The target is a DUF1902 domain-containing protein from Candidatus Competibacteraceae.

Target sequence: MTTLEIRAIWDDEAQVWYSVSDEVPGLCVEARTLDELIDIATALTPELLEANRMTPVDPVQLHITAERTTLAKAA

Starting antibody Fv, with its heavy chain (HC) and light chain (LC) each numbered sequentially: VH: EVKLEESGGGLVQPGGSMKLSCVASGFTFERYAMNWVRQSPEKGLEWVAEINKFGSGVGTHYAESVKGRFTISRDDSKSSVYLQMNNLRPEDTGIYYCTRINIPPSNYWGQGTLVTVSA VL: DIVLTQSPASLAVSLGQRATISCRASESVTISKFNLMNWFQQKPGQPPKLLIYSASNLASGVPARFSGSGSGTDFSLNIHPMEEDDIAMYFCQQDTPGSLTFGGGTKLEIK

Predicted complex (target, then binder):
């Protein structure tokens, strides 16, 4: 099992999650929700690895960590 | 504000060489893949090359029409991306844009620099 | 490479009416549930400007009179109501991993 690290970071100005990864070249994705980001990163990573001739011999899993800062005040 | 500014275009004879530069500002440059896209009346918009944060080698990709003739490079300390163009042909004539193209929603283009390959 | 065929190449639409531009891909640009098709507007002397991403989402600052739809290989851009500011070239663009290609463009004019 090959594990690849992806960070999801909330951009409060743009109102999107964006991906940061040192291990998946070309993974520059943004999404409005974290679940959507995870889905698009999961769908595109094998294609990106193949396009970059980095396809591992093992199955691939993604370890995704997320960061977001928010105010604890009623909406 | 994101800004991309190309330079280095001009007139060159077939078989000649030229190097384009693009200076970026307003974002964390080293985080993003950068691209060159060209536009001509005959071929429209055409992707040329990409460089991601892994740099030359595994981090560079080229359109088939330019492989072996063009080299994309980056200098993160200067927030700059370059396109070295060798053995130029008339069909390489066009406006060359420096772009930050992501899957999606942000997409930024420079104003372009004109390259004319003519005898 | 994935070939994008736009139709029509040129379109004249009366003010206030609907303009529809089509883009057909030579192979699917849908991966899982994601449609990797974008639309750009280009006015003379300017670089292309993103209008629609992922087939149907409006880019920031784009008026609601623009809309996009489609999946797989067939996509369309819709402008209603047509305004003078919408006179431009329009391009579809796909960015599936390993491939980045553009449609041939559609010139939109006022009838």

All structures and outcomes here are computed, and none comes from a laboratory measurement.

What does HC F54→Y do in CDR-H2, where the starting design has no reliable pose from which to read contacts? Predicted affinity stays about the same. The added hydroxyl leaves the placement just as uncertain, and the starting sequence remains the working design.

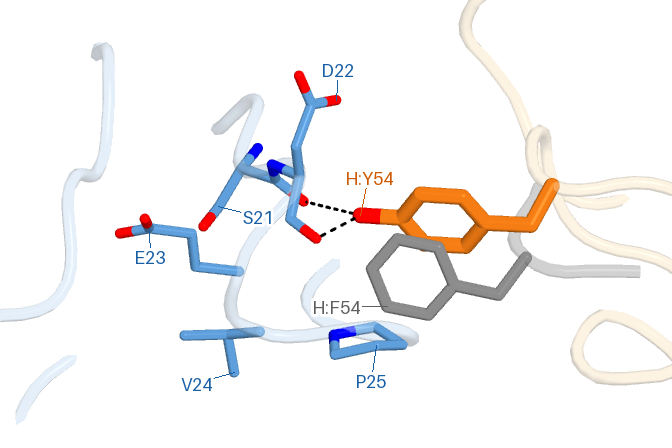
HC F54→Y beside target S21 to P25, with the old side chain gray, the new one orange and the target's residues blue. Throughout, dashed lines are the polar contacts of just the one model drawn; only those that persist from model to model count as bonds in the text.

What about HC K53→R in CDR-H2, HC P105→L in CDR-H3 and LC S32→R in CDR-L1, none of which has known contacts? This candidate is predicted to bind worse. There is still no dependable pose to explain why, and all three changes are dropped.

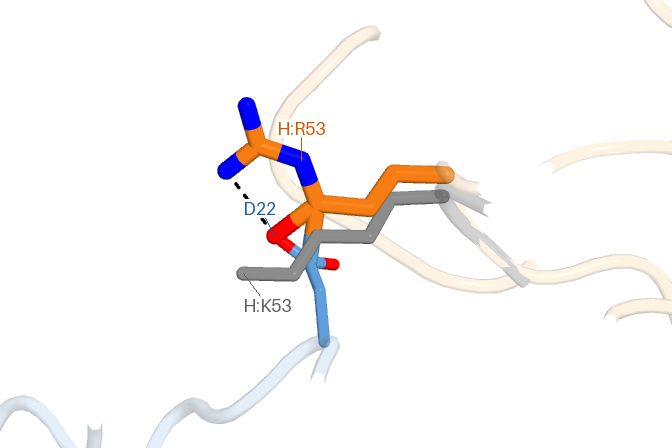
HC K53→R near target D22, with the old binder laid onto the new pose.

How does HC I103→Y fare in CDR-H3, with the isoleucine's contacts likewise unknown? The modelled interaction gets far stronger, and a credible pose appears. HC Y103 forms backbone-to-backbone hydrogen bonds with target C28 and E30 and packs against V29 and I40. The larger ring probably anchors the loop on this nonpolar patch, letting its backbone pair with the target's strand. This becomes the working design.

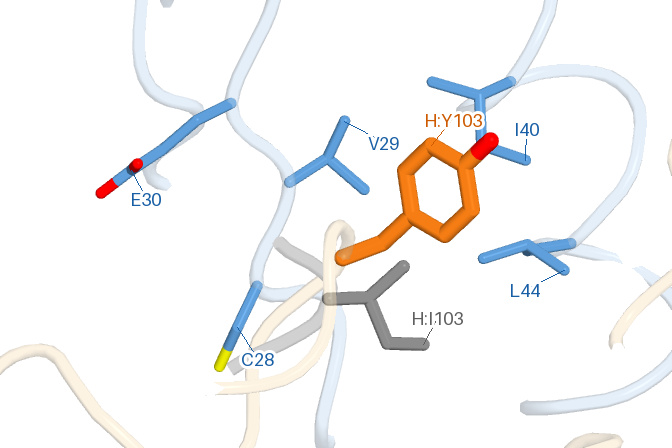
HC I103→Y with target C28, V29, E30, I40 and L44.

What happens with HC A33→I, HC N52→F and LC S32→Q together? The CDR-H1 alanine grazes target G26 and C28, the CDR-H2 asparagine rests on G26, and the CDR-L1 serine just reaches A43. Predicted affinity rises, and all three are kept. HC I33 packs on target G26 and C28, HC F52 covers P25 and G26, and LC Q32 sits against A43. Nearby, HC R31 gains salt bridges to target D11 and E30. Larger side chains seem to fill out loose contacts, though this candidate cannot apportion the credit.

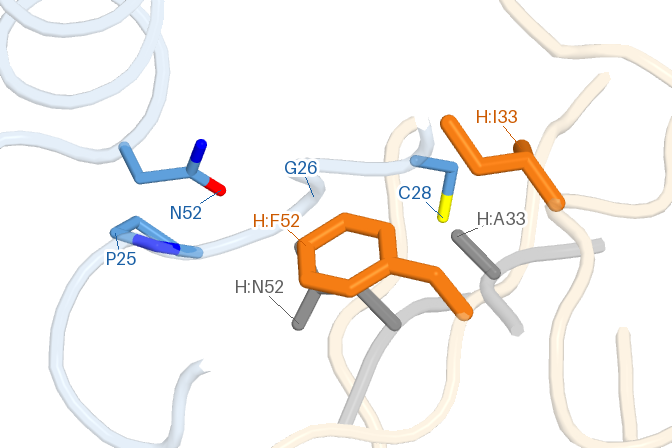
HC N52→F and HC A33→I with target P25, G26, C28 and N52.

Where does LC P97→L lead, given that this CDR-L3 proline lies against target L44, E47 and L48? The result is expected to be a weaker binder. Leucine retains only the E47 contact, and HC F54 loses target V24. The compact, rigid proline probably fits the helix face better, and it stays.

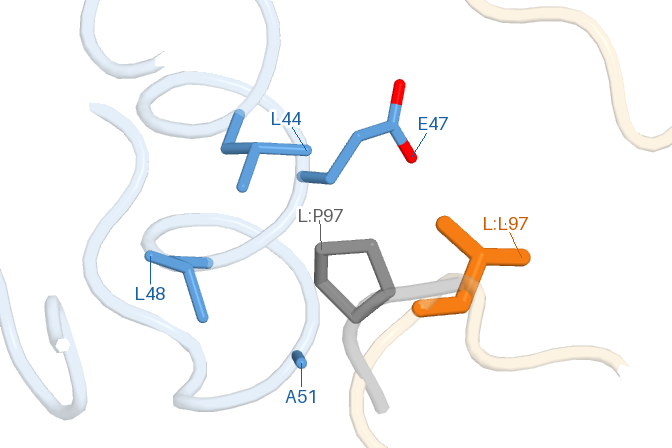
LC P97→L with target L44, E47, L48 and A51.

And HC F52→E, which swaps the ring covering target P25 and G26 for an acid? It is predicted to bind more weakly. Glutamate still touches target P25 and hydrogen-bonds to the G26 backbone, but HC F54 loses D22 and E23. The new bond apparently cannot replace the ring's packing, and a negative charge may be unwelcome near this acidic loop. The change is discarded.

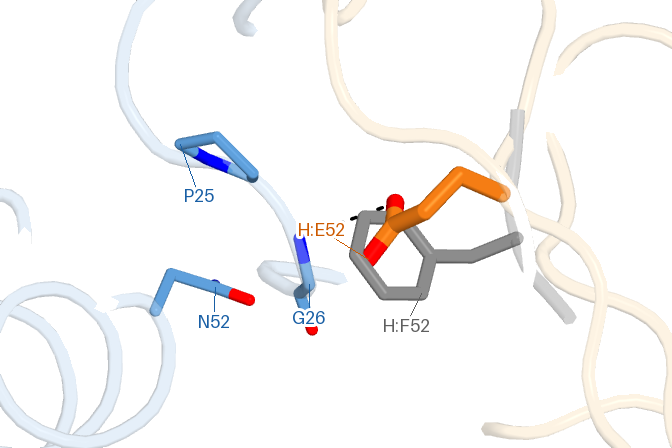
HC F52→E with target P25, G26 and N52.

What comes of HC F52→N, restoring the starting residue over target P25 and G26? Predicted affinity falls sharply. Asparagine only brushes those two, and HC F54 loses target E23, V24 and M54. This single reversal shows that HC F52 matters in the working design, probably both by covering the loop and by supporting its neighbor. Phenylalanine stays.

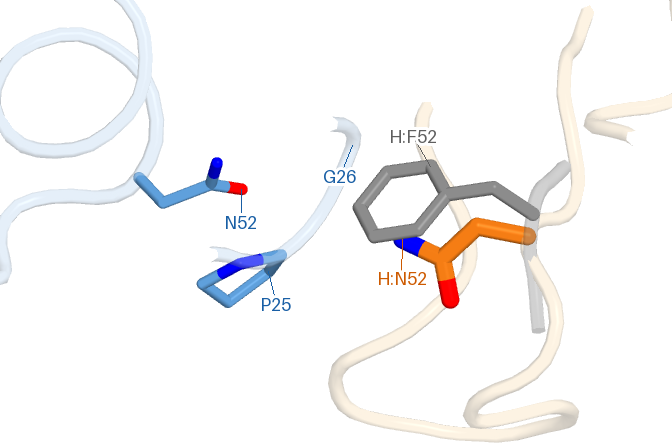
HC F52→N with target P25, G26 and N52.

How do HC R31→L, I33→L and F52→Y work together? The arginine bridges to target D11 and E30 and leans on Y18, the isoleucine contacts G26 and C28, and the phenylalanine covers P25 and G26. This candidate is predicted to bind much worse and is rejected. The pose shifts: HC L31 meets target I9, HC L33 touches C28 and makes a backbone hydrogen bond to Y18, and HC Y52 spans P25, G26 and C28. Both salt bridges vanish, as does the hold of HC Y32 on target E30. Leaving those acids without their partners is a plausible cause, but no change is isolated.

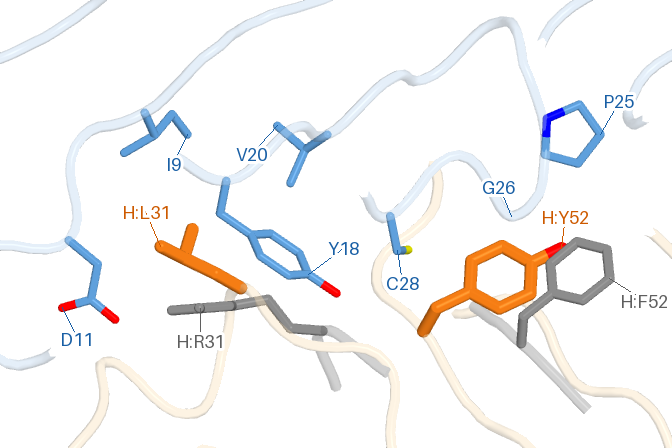
HC R31→L and F52→Y with target I9, D11, Y18, V20, P25, G26 and C28.

What is the effect of HC N102→W, at a CDR-H3 position that packs against target C28? The modelled interaction gets weaker, so asparagine is retained. Tryptophan keeps target C28 and adds packing and a hydrogen bond at E30, while HC Y32 stops packing on E30. The bulky ring may simply compete with a neighbor already using that surface.

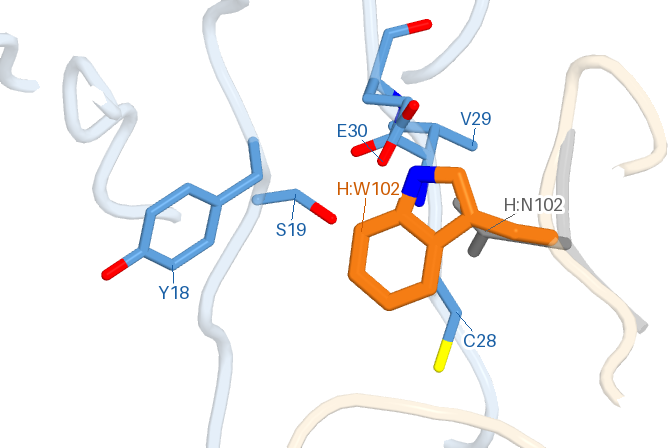
HC N102→W with target Y18, S19, C28, V29 and E30.

What about HC I101→F, where the CDR-H3 isoleucine has no lasting contact with the target? It is expected to be a stronger binder and becomes the working design. The ring only grazes target C28, and HC I33 loses G26, so the contacts do not explain the gain. Phenylalanine may steady the antibody's own loops.

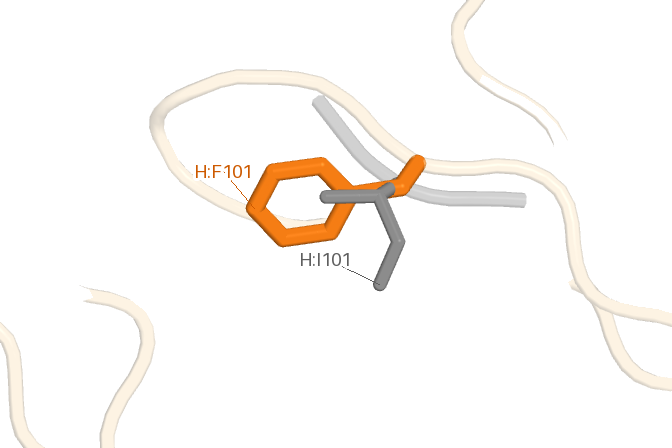
HC I101→F, with no target residue close enough to draw.

How does HC N102→F do in place of the asparagine resting on target C28? Predicted affinity falls, and the change is left out. Phenylalanine still contacts target C28, while HC I33 regains G26 and HC Y103 picks up V29 and I40. These additions do not account for the decline. Taken with tryptophan, the result suggests that this position suits a small polar residue better than an aromatic one.

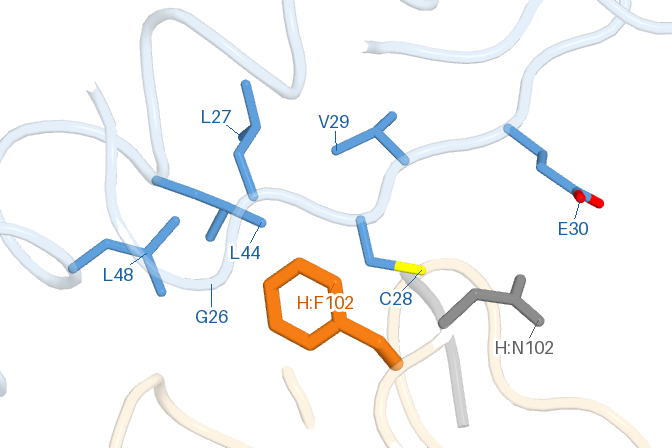
HC N102→F with target G26, L27, C28, V29, E30, L44 and L48.

What follows from HC R31→S, Y32→R and F52→Y? The arginine holds target D11, E30 and Y18, the tyrosine packs on and hydrogen-bonds to E30, and the phenylalanine lies over P25 and G26. The candidate is predicted to bind more weakly and is set aside. HC R32 takes over both salt bridges and joins HC S31 against target Y18, while HC Y52 keeps the loop contacts. HC R100 also bridges to target E30, but framework residue HC H61 loses its hydrogen bond to the A51 backbone. Preserving the charge pairs seems insufficient, though any of the changes could be responsible.

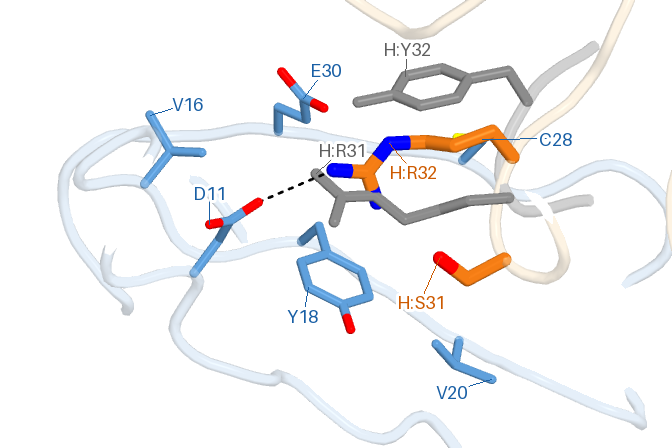
HC R31→S and Y32→R with target D11, V16, Y18, V20, C28 and E30.

What do HC F52→L, F54→Y and P104→L produce? HC F52 covers target P25 and G26, HC F54 lies across D22 to P25 and M54, and the CDR-H3 proline skims E30 and I40. The outcome is expected to be a weaker binder, and none is kept. HC L52 preserves its contacts and HC L104 skims target E30 and E36, but HC Y54 trades its whole patch for V20. HC H61 again loses target A51. The displaced ring is a likely contributor, although the combination prevents firm attribution.

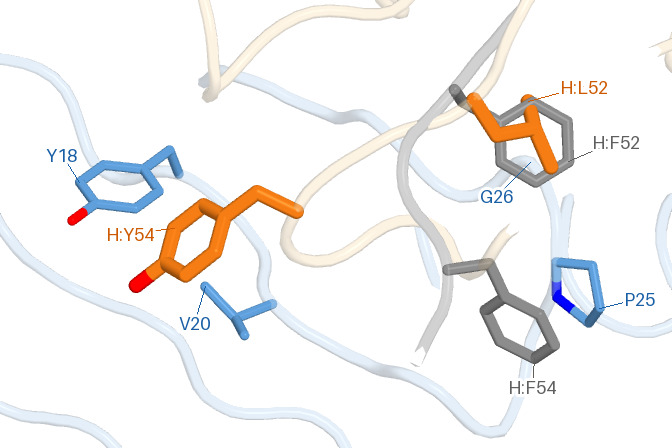
HC F54→Y and F52→L with target Y18, V20, P25 and G26, the old binder laid onto the new pose.

How does LC P97→H fare, replacing the proline set against target L44, E47 and L48? It is predicted to bind worse, so proline remains. Histidine touches and hydrogen-bonds to target E47 but gives up both leucines, and HC Y103 moves from L44 to I40. As with leucine at this position, losing the fit against the helix's nonpolar face is the likely cost.

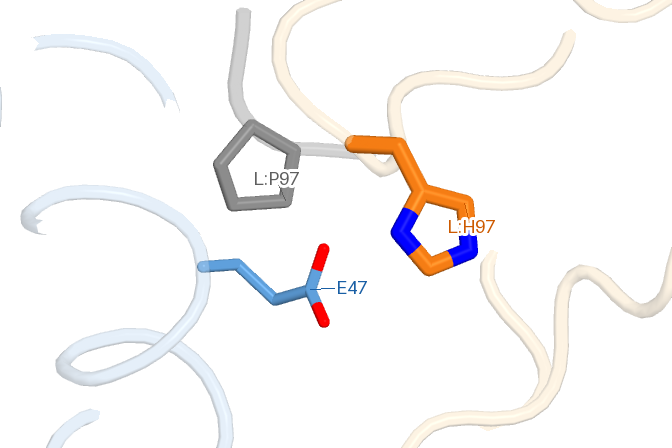
LC P97→H with target E47, the old binder laid onto the new pose.

What happens with HC Y32→H, F52→Q and Y103→H? These aromatics respectively hold target E30, cover P25 and G26, and pack on L44 while pairing with the C28 and E30 backbone. The modelled interaction gets much weaker, and the set is dropped. HC H32 only brushes target C28, HC Q52 touches P25 and bonds to the G26 backbone, and HC H103 keeps the pairing and L44 while adding V29. Target E30 gains HC R100 and N102 as partners, but HC R31 loses D11 and HC H61 loses A51 and N52. Smaller, more polar residues probably pack less well here, though their separate effects are unknown.

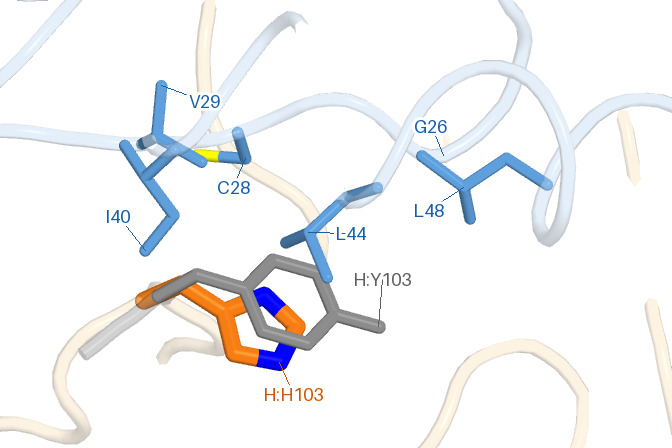
HC Y103→H with target G26, C28, V29, I40, L44 and L48.

And HC F54→G, which removes the ring spread over target D22 to P25 and M54? Predicted affinity falls, and the change is not adopted. Glycine makes no stable contact, and HC H61 loses target A51. Lost packing is the simplest explanation, perhaps compounded by a floppier CDR-H2.

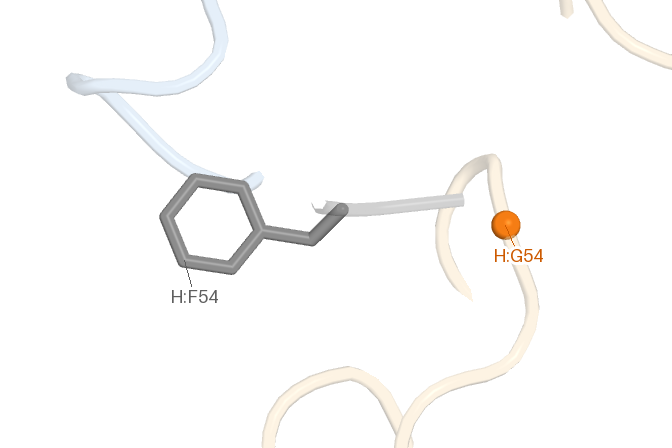
HC F54→G with the old binder laid onto the new pose and no target residue close enough to draw.

Which design comes out best overall? It carries HC A33→I, N52→F, I101→F and I103→Y with LC S32→Q. It has a confidently modelled interface and is predicted to bind far more tightly than the start.

Its sequence: VH: EVKLEESGGGLVQPGGSMKLSCVASGFTFERYIMNWVRQSPEKGLEWVAEIFKFGSGVGTHYAESVKGRFTISRDDSKSSVYLQMNNLRPEDTGIYYCTRFNYPPSNYWGQGTLVTVSA VL: DIVLTQSPASLAVSLGQRATISCRASESVTIQKFNLMNWFQQKPGQPPKLLIYSASNLASGVPARFSGSGSGTDFSLNIHPMEEDDIAMYFCQQDTPGSLTFGGGTKLEIK

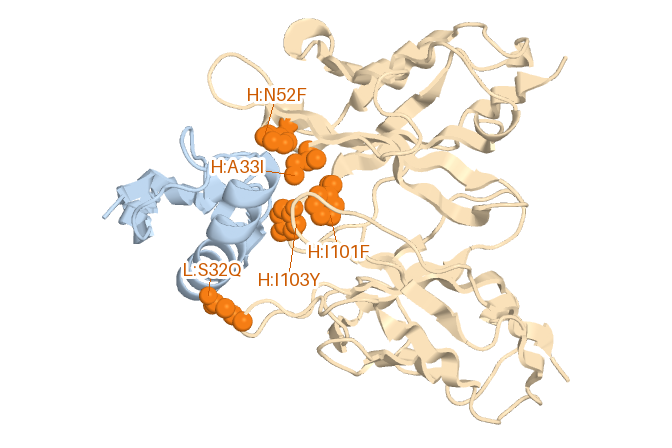
The whole final complex, with the target pale blue, the binder pale orange and side chains that differ from the start as orange spheres.

What does this target want from a binder? The predictions favor tyrosine at HC 103, with its backbone paired to target C28 and E30 and its ring on L44. They favor phenylalanines at HC 52 and 54 over the target's D22 to G26 loop, and another at HC 101 for reasons the contacts leave open. Beside these, HC I33 and the small HC N102 rest on target C28. HC R31 and Y32 supply charge and hydrogen bonding for the acidic D11 and E30, though neither is tested alone.

Along the target's helix, the predictions favor proline at LC 97 against L44, E47 and L48. The best model also places LC I31, Q32 and F34 around target A43, pairs LC K33 with D39, and has HC H61 hydrogen-bonding to A51 and N52. The computed outcomes argue against polar residues at HC 52, removing the ring at HC 54, aromatic bulk at HC 102, and giving up nonpolar packing in exchange for a hydrogen bond.